The target was a DUF3764 domain-containing protein from an unclassified Synechococcus.

Target sequence: MSVLVMTVTTVITLKINVPFSEWVKSFDSDLGAQRHAEFGIKPLYRGVSKADRSKIVVIHQAPEGAADAFIQKYGEWISSHGVDLSTAEVGEWLEE

Starting antibody Fv, numbered sequentially along each chain: VH: QVQLVQSGAEVKKPGSSVKVSCKTSGGILRYLGVNWVRQAPGQGPEWMGRVLLNLGLPNYAQKFQGRITITADKSTSTAYMELSSLTSEDTAIYYCARSPGGLYFYELHYWGQGTLVTVSS VL: QSVLTQPPSASGTPGQRVTISCSGSSSNIGKNRVNWYQHLPGTAPKLLMSSNNKRPSGVPARFSGSKSGTSASLAISGLRSEDEADYYCASWDDSLDAAVFGGGTKLTVL

Predicted starting complex, target first:
């Protein structure tokens, strides 16, 4: 019997130390898409704060826990593209 | 100031296990990695694995897969590394280490004092 | 055998420039950042260089790093007796899913 994994909407905010346009190249890259797909992550939104251009938001649809597992595995890659993971705030939201 | 304080030296017999603790100070971030690195006499450092302290999610070097367990207790800000089936080749100084505030997995800015583990008959 | 290859020793006299090489592969240095550690006997290793060429706070400017292809280099200009230590390169290896280190270079200051 398969283990059922709940799909959640994950909202992540982070600070970046590069321009948003540079970070987006990595986020939208083929490698990024492959790595997201490995964890069943479907990106829904990527944006930058109007008030603080160093602050970004990412919204995923993904299996419960997938964002944390992705960051555990690919945190070096994520940080190499200007993300400060020490600023990460992560929430999982239920669609009911 | 970030500190990592490790448990004391251990003398072990072959075939046994050792569990080393590492208590860290400073804020506990969601993606804070505590890494374990050992150095045997005359050898370079060897990365053993890490745990995300807040989440309890580990990653292990393939060499140690099957005999290493790295765990976390976020309520005490403490990581643990347990190595089983010890041989004399496991005699080394075991270090825990971390970055200043995130998942810079191998940018190890802060190191514990080291724990000497001696495996002898 | 260490995944990253370093010369086992290096030497120089005070004031000289010394370089220490680190050779890797496309799965580690070719794709990922290189860090350098200085290790003095009886102490824990110290991060000396991060992200190929960034000096952490407190590291003198006479230390510099570079990376090209699958190789990296640490340079020490104005060599001082206090630089006598073991030096290790490190990187992430995508194939091993692990951090990997060099075997180390023992630097002697004559």
């Amino acid at each position: 019997m398969s283990v059922l994994v709940m799909t959640v909407t994950t909202v992540i905010t982070l600070k970046i130390n590069v321009p948003f346009s540079e970070w987006v190249k990595s986020f939208d890259s083929d490698l990024g898409a492959q790595r997201h797909a490995e964890f069943g992550i479907k990106p829904l939104y990527r944006g930058v704060s109007k008030a603080d251009r160093s602050k970004i938001v990412v919204i995923h649809q993904a299996p419960e826990g997938a964002a944390d597992a992705f960051i555990q595995k690919y945190g070096e890659w994520i940080s190499s593209h200007g993300v400060d993971l020490s600023t990460a705030e992560v929430g999982e939201w239920l669609e009911e | 100031q970030v500190q990592l304080v490790q448990s004391g030296a251990e003398v072990k017999k072959p075939g046994s296990s050792v569990k080393v603790s590492c208590k860290t100070s400073g804020g506990i971030l969601r993606y804070l990695g505590v890494n374990w690195v050992r150095q045997a006499p005359g050898q370079g450092p060897e990365w053993m694995g890490r745990v995300l302290l807040n989440l309890g999610l580990p990653n292990y070097a393939q060499k140690f897969q099957g005999r290493i367990t790295i765990t976390a207790d976020k309520s005490t800000s403490t990581a643990y590394m347990e190595l089983s089936s010890l041989t004399s080749e496991d005699t080394a100084i075991y270090y825990c280490a971390r970055s200043p505030g995130g998942l810079y997995f191998y940018e190890l800015h802060y190191w514990g004092q080291g724990t000497l583990v001696t495996v002898s008959s | 055998q260490s995944v990253l290859t370093q010369p086992p020793s290096a030497s120089g006299t005070p004031g000289q420039r010394v370089t220490i090489s680190c050779s890797g592969s496309s799965s580690n240095i070719g794709k990922n950042r290189v860090n350098w550690y200085q290790h003095l006997p009886g102490t824990a290793p110290k991060l000396l260089m991060s992200s190929n060429n960034k000096r952490p706070s407190g590291v003198p400017a006479r230390f510099s790093g570079s990376k090209s292809g699958t190789s990296a280099s640490l340079a020490i200009s104005g060599l001082r007796s206090e630089d006598e230590a073991d030096y290790y390169c490190a990187s992430w290896d995508d194939s091993l899913d692990a951090a990997v280190f060099g075997g180390g270079t023992k630097l002697t200051v004559l």

All structures and binding effects described here were predictions from computer models, not measurements.

## Mutant 1: VH L52Q

The replacement VH L52Q, in CDR-H2, greatly reduced predicted binding. The leucine had rested against target Q72, whereas the mutant could not be placed reliably on the target. Although Q72 is polar, its methylene groups may have favored a nonpolar neighbor.

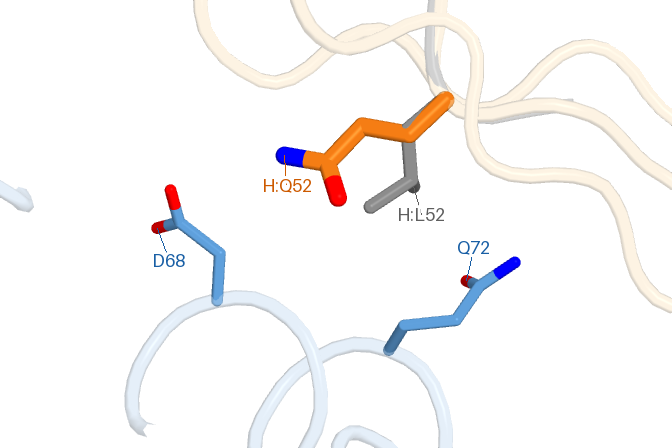
VH L52Q near target D68 and Q72, with the old side chain gray, the new one orange and target residues blue. Each close-up shows one of several predicted models, with close polar atoms joined by dashes; the discussion ignores those that don't recur across predictions.

## Mutant 2: VH L57G, VL R33P

Combining VH L57G in CDR-H2 with VL R33P in CDR-L1 left the mutant far behind in the prediction. VH L57 had contacted target D68 and hydrogen-bonded through its backbone to target Q72. VL R33 had formed a salt bridge with target E76 and a hydrogen bond with target S79. No dependable complex emerged, and either lost side chains or altered loop flexibility could have been responsible.

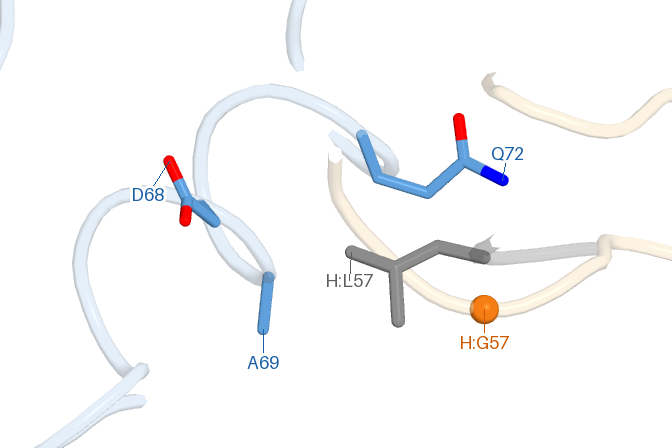
VH L57G beside target D68, A69 and Q72.

## Mutant 3: VH R50Y, VH P58Q

With VH R50Y and VH P58Q, both in CDR-H2, predicted binding was reduced. The arginine had hydrogen-bonded to the side chain and backbone of target Q72. The antibody now sat differently, its tyrosine bonding to target K73 instead, and VH Q58 lost the proline's faint contact with target Q72. The new bond apparently did not compensate, though neither replacement was tested alone.

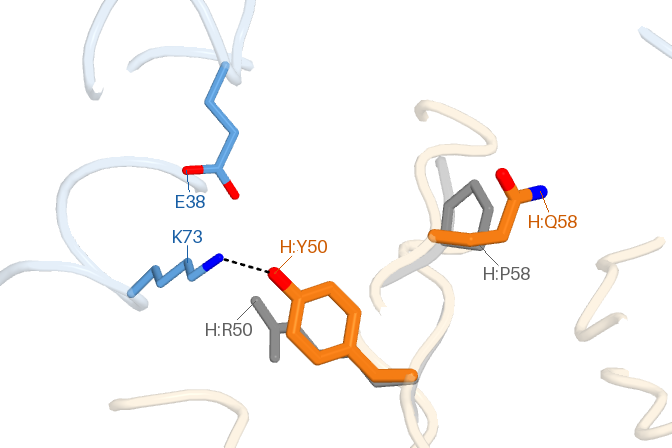
VH R50Y and VH P58Q with target E38 and K73.

## Mutant 4: VH L52M

VH L52M came out behind in the prediction. Leucine's contact with target Q72 gave way to an uncertain binding arrangement. Since methionine is also nonpolar, leucine's branched shape probably mattered along with its hydrophobicity.

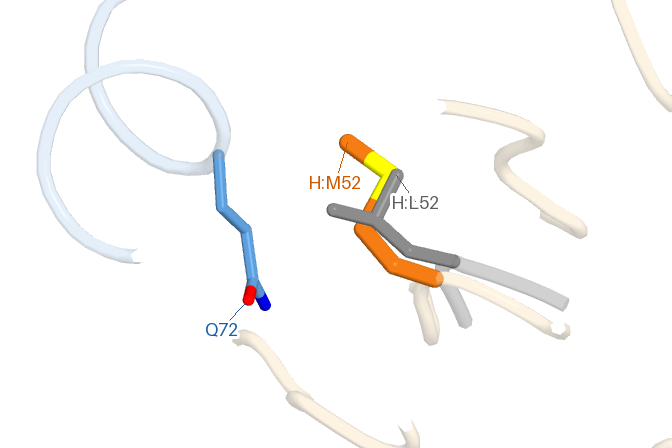
VH L52M next to target Q72.

## Mutant 5: VH R30G, VH R50Y

Pairing VH R30G in CDR-H1 with VH R50Y sharply reduced predicted binding. VH R30 had formed a salt bridge with target D68 and lain against target V90, neither of which glycine could reproduce. The arginine that held target Q72 was also gone, and the mutant found no well-defined position. Two anchoring points had plausibly been weakened together.

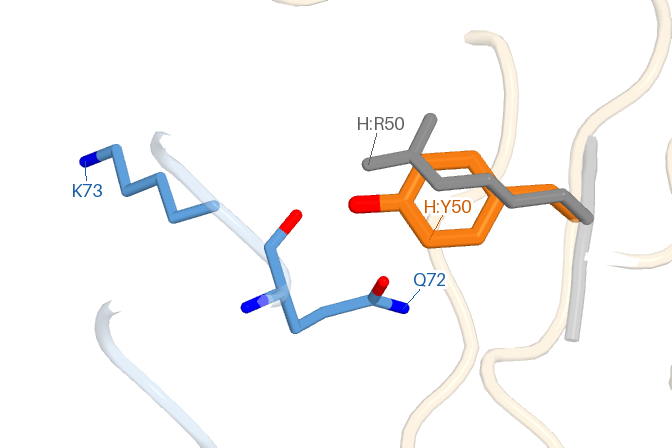
VH R50Y near target Q72 and K73.

## Mutant 6: VH Y31F, VH G102Q

The mutant carrying VH Y31F in CDR-H1 and VH G102Q in CDR-H3 fell far behind in the prediction. The tyrosine had nestled against target D68, I71, A88 and V90 and hydrogen-bonded to D68, while the glycine had grazed target S86. The new complex was too uncertain to interpret. Losing the hydroxyl, adding bulk near the target, or both may have been costly.

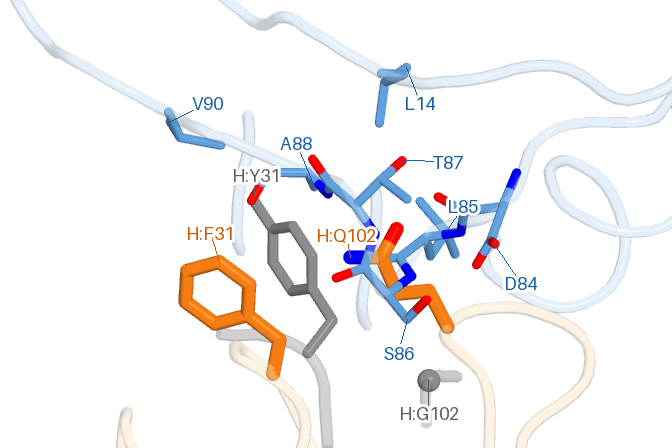
VH Y31F and VH G102Q among target residues including L85, S86, A88 and V90.

## Mutant 7: VH G33A, VH F105L

Together, VH G33A in CDR-H1 and VH F105L in CDR-H3 improved predicted binding. VH position 33 made no lasting target contact before or after. The phenylalanine had leaned on target G75, whereas the leucine only brushed target E76. Elsewhere, VH R50 gained a salt bridge with target E76, suggesting an indirect benefit that could not be assigned to either replacement. Both were carried forward in the working design.

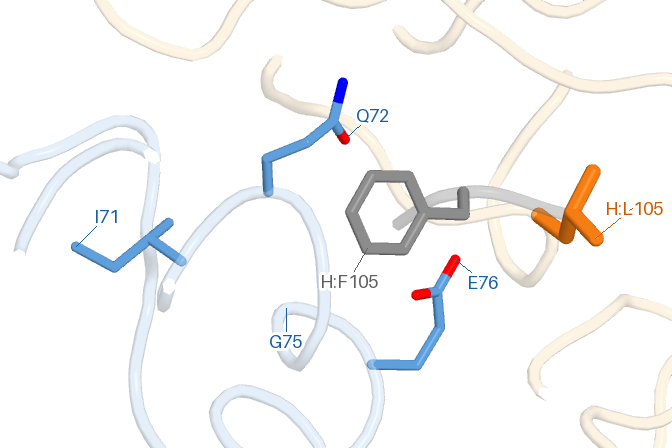
VH F105L alongside target I71, Q72, G75 and E76.

## Mutant 8: VL W92L

VL W92L, in CDR-L3, came out far behind the new working design in the prediction. The tryptophan had pressed against target E76, and with leucine the antibody had no trustworthy placement. The broad ring probably supplied a surface that the smaller side chain could not match.

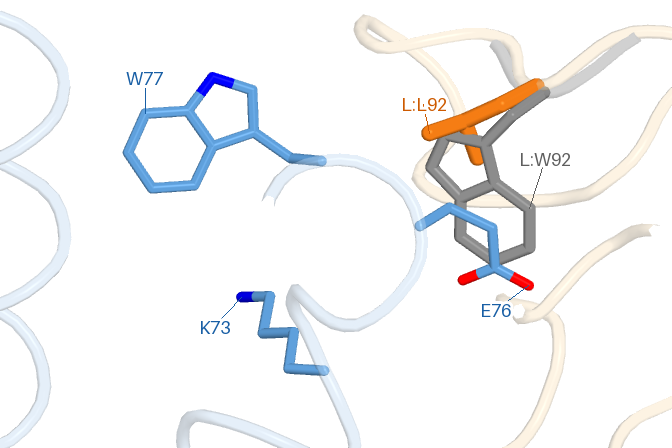
VL W92L near target K73, E76 and W77.

## Mutant 9: VL R33F

After VL R33F, predicted binding was greatly reduced. In the working design the arginine had hydrogen-bonded to target S79. Phenylalanine's side chain cannot do so, which offered a likely explanation, although the mutant's own contacts could not be established.

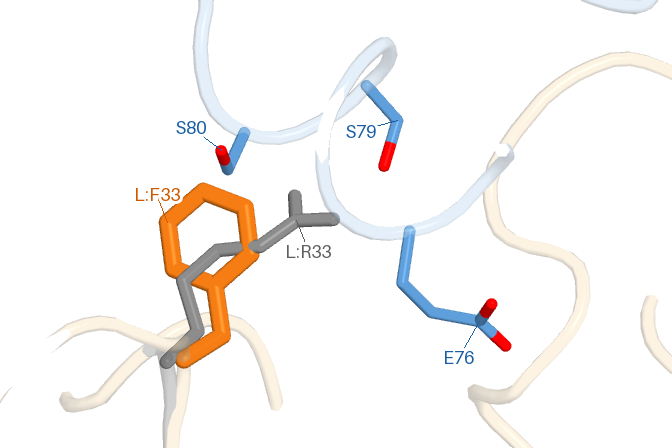
VL R33F beside target E76, S79 and S80.

## Mutant 10: VH L57H, VL R33F

VH L57H combined with VL R33F also finished far behind in the prediction. The leucine had engaged target D68 and Q72, and the arginine target S79, but the mutant gave no credible complex. Because VL R33F was very damaging alone, this revealed little about the histidine except that it provided no rescue.

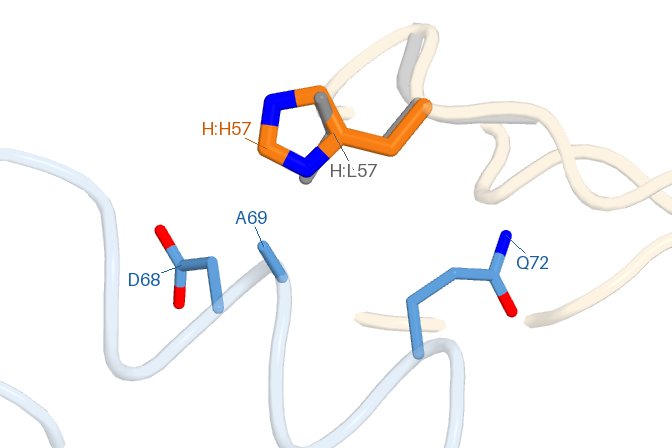
VH L57H with target D68, A69 and Q72.

## Mutant 11: VH Y106T, VL D97N

VH Y106T in CDR-H3 and VL D97N in CDR-L3 greatly improved predicted binding. Where the tyrosine had lain against target E76, threonine formed a hydrogen bond to it. The aspartate's salt bridge with target K73 disappeared, leaving asparagine only a glancing contact. Meanwhile, target L85 gained a contact with VH Y31 and a backbone-to-backbone hydrogen bond with VH G102.

A better overall fit may have outweighed the lost charge pair, but the two contributions could not be separated. Both replacements entered the working design.

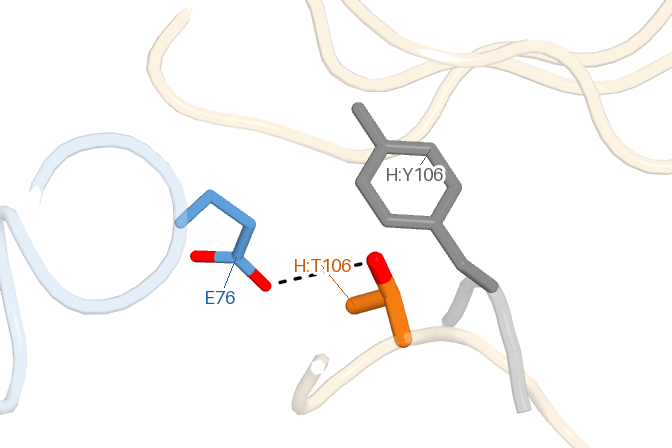
VH Y106T next to target E76.

## Mutant 12: VH R30Y, VH L52Y

Introducing VH R30Y and VH L52Y strongly reduced predicted binding. VH Y30 still reached target D68 and V90, but a hydrogen bond took the place of the salt bridge. VH Y52 still lay against target Q72. That glutamine gained hydrogen bonds with VH P58 and N59 while losing those with VH R50. VH L103 picked up target N17, and VH Y31 no longer nestled against target D68. The rings seemed to have rearranged the interface, trading valuable contacts for poorer ones.

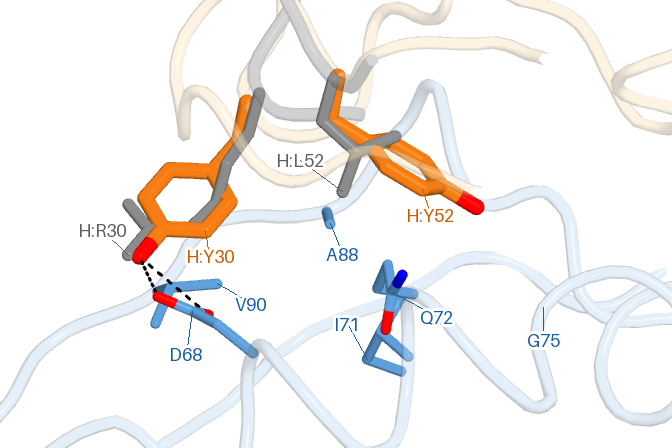
VH R30Y and VH L52Y among target residues including D68, Q72 and V90.

## Mutant 13: VH T106W

VH T106W left predicted binding essentially unchanged. Threonine's side-chain hydrogen bond to target E76 was lost, but tryptophan rested against that residue and bonded to it through the backbone. These appeared to be comparable ways of holding the glutamate, so small size was probably not essential here. The working design kept threonine.

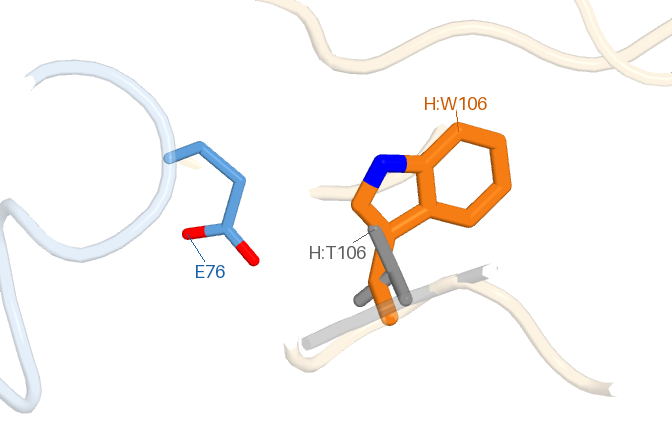
VH T106W beside target E76.

## Mutant 14: VH G102S, VH T106V

With VH G102S and VH T106V, the mutant came out far behind in the prediction. The glycine had bonded to the backbone of target L85 and the threonine to target E76, while the mutant's placement was unresolved. Valine lacks threonine's hydroxyl, but so did the tolerated tryptophan. Serine may have crowded the loop, or valine may have lacked tryptophan's compensating surface.

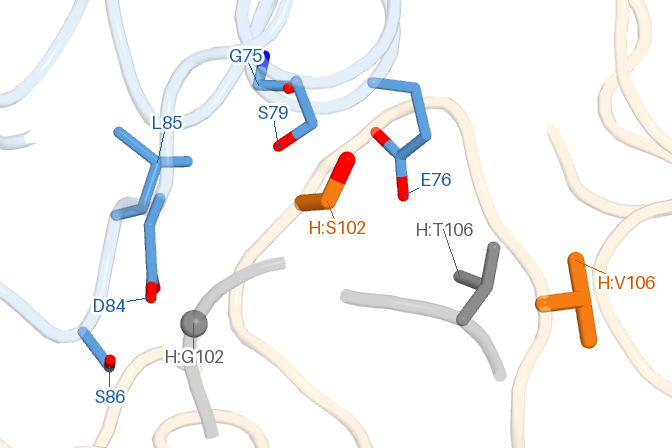
VH G102S and VH T106V near target residues including E76, S79 and L85.

## Mutant 15: VL N32Y

VL N32Y, in CDR-L1, came out ahead in the prediction. The asparagine had made no consistent target contact, whereas tyrosine reached target E76, W77 and S80. VL D94 also gained a salt bridge with target R35, and VH R50 settled against target Q72, although VH Y31 and G102 lost their contacts with target L85. The ring probably helped by covering more of the helical surface, and it was retained.

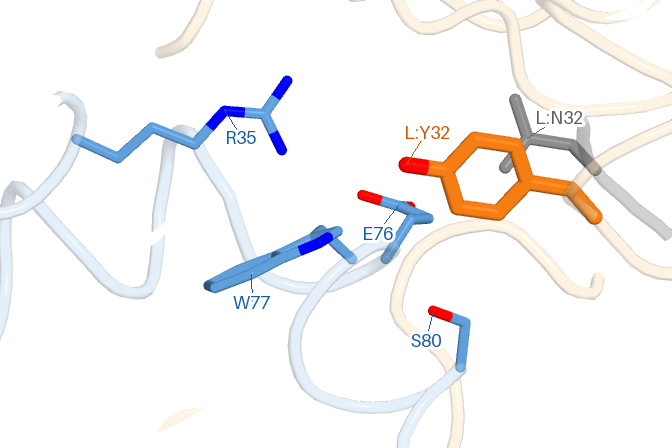
VL N32Y with target R35, E76, W77 and S80.

## What the predictions favored

Mutant 15 was the best design overall, far ahead of the start in predicted binding. It carried VH G33A, F105L and Y106T with VL N32Y and D97N, and its interface was modelled with confidence.

Final sequence: VH: QVQLVQSGAEVKKPGSSVKVSCKTSGGILRYLAVNWVRQAPGQGPEWMGRVLLNLGLPNYAQKFQGRITITADKSTSTAYMELSSLTSEDTAIYYCARSPGGLYLTELHYWGQGTLVTVSS VL: QSVLTQPPSASGTPGQRVTISCSGSSSNIGKYRVNWYQHLPGTAPKLLMSSNNKRPSGVPARFSGSKSGTSASLAISGLRSEDEADYYCASWDDSLNAAVFGGGTKLTVL

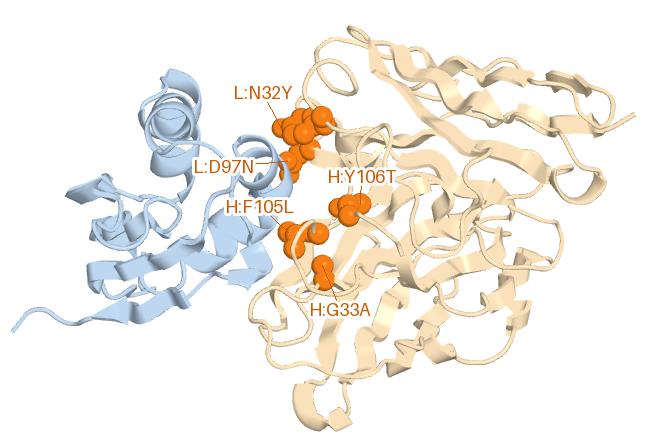
The final complex, with the target pale blue, the binder pale orange and side chains that differ from the start as orange spheres.

The predictions favored a binder that held the target's helical residues D68, Q72 and E76. Arginine at VH 30 and tyrosine at VH 31 paired polar bonds to target D68 with coverage of nearby nonpolar residues. Arginine at VH 50 linked target Q72 and E76, supported by leucines at VH 52, 55 and 57 around target D68 and Q72. Target E76 was suited by aromatic rings at VL 32 and 92 and by threonine or tryptophan at VH 106. A salt bridge to target K73 appeared dispensable.

The clearest things to avoid were glutamine or methionine at VH 52, leucine at VL 92 and phenylalanine at VL 33, each of which reduced predicted binding alone. Paired replacements argued, less directly, for preserving VH R30, Y31 and R50 and for leaving VH 102 as glycine.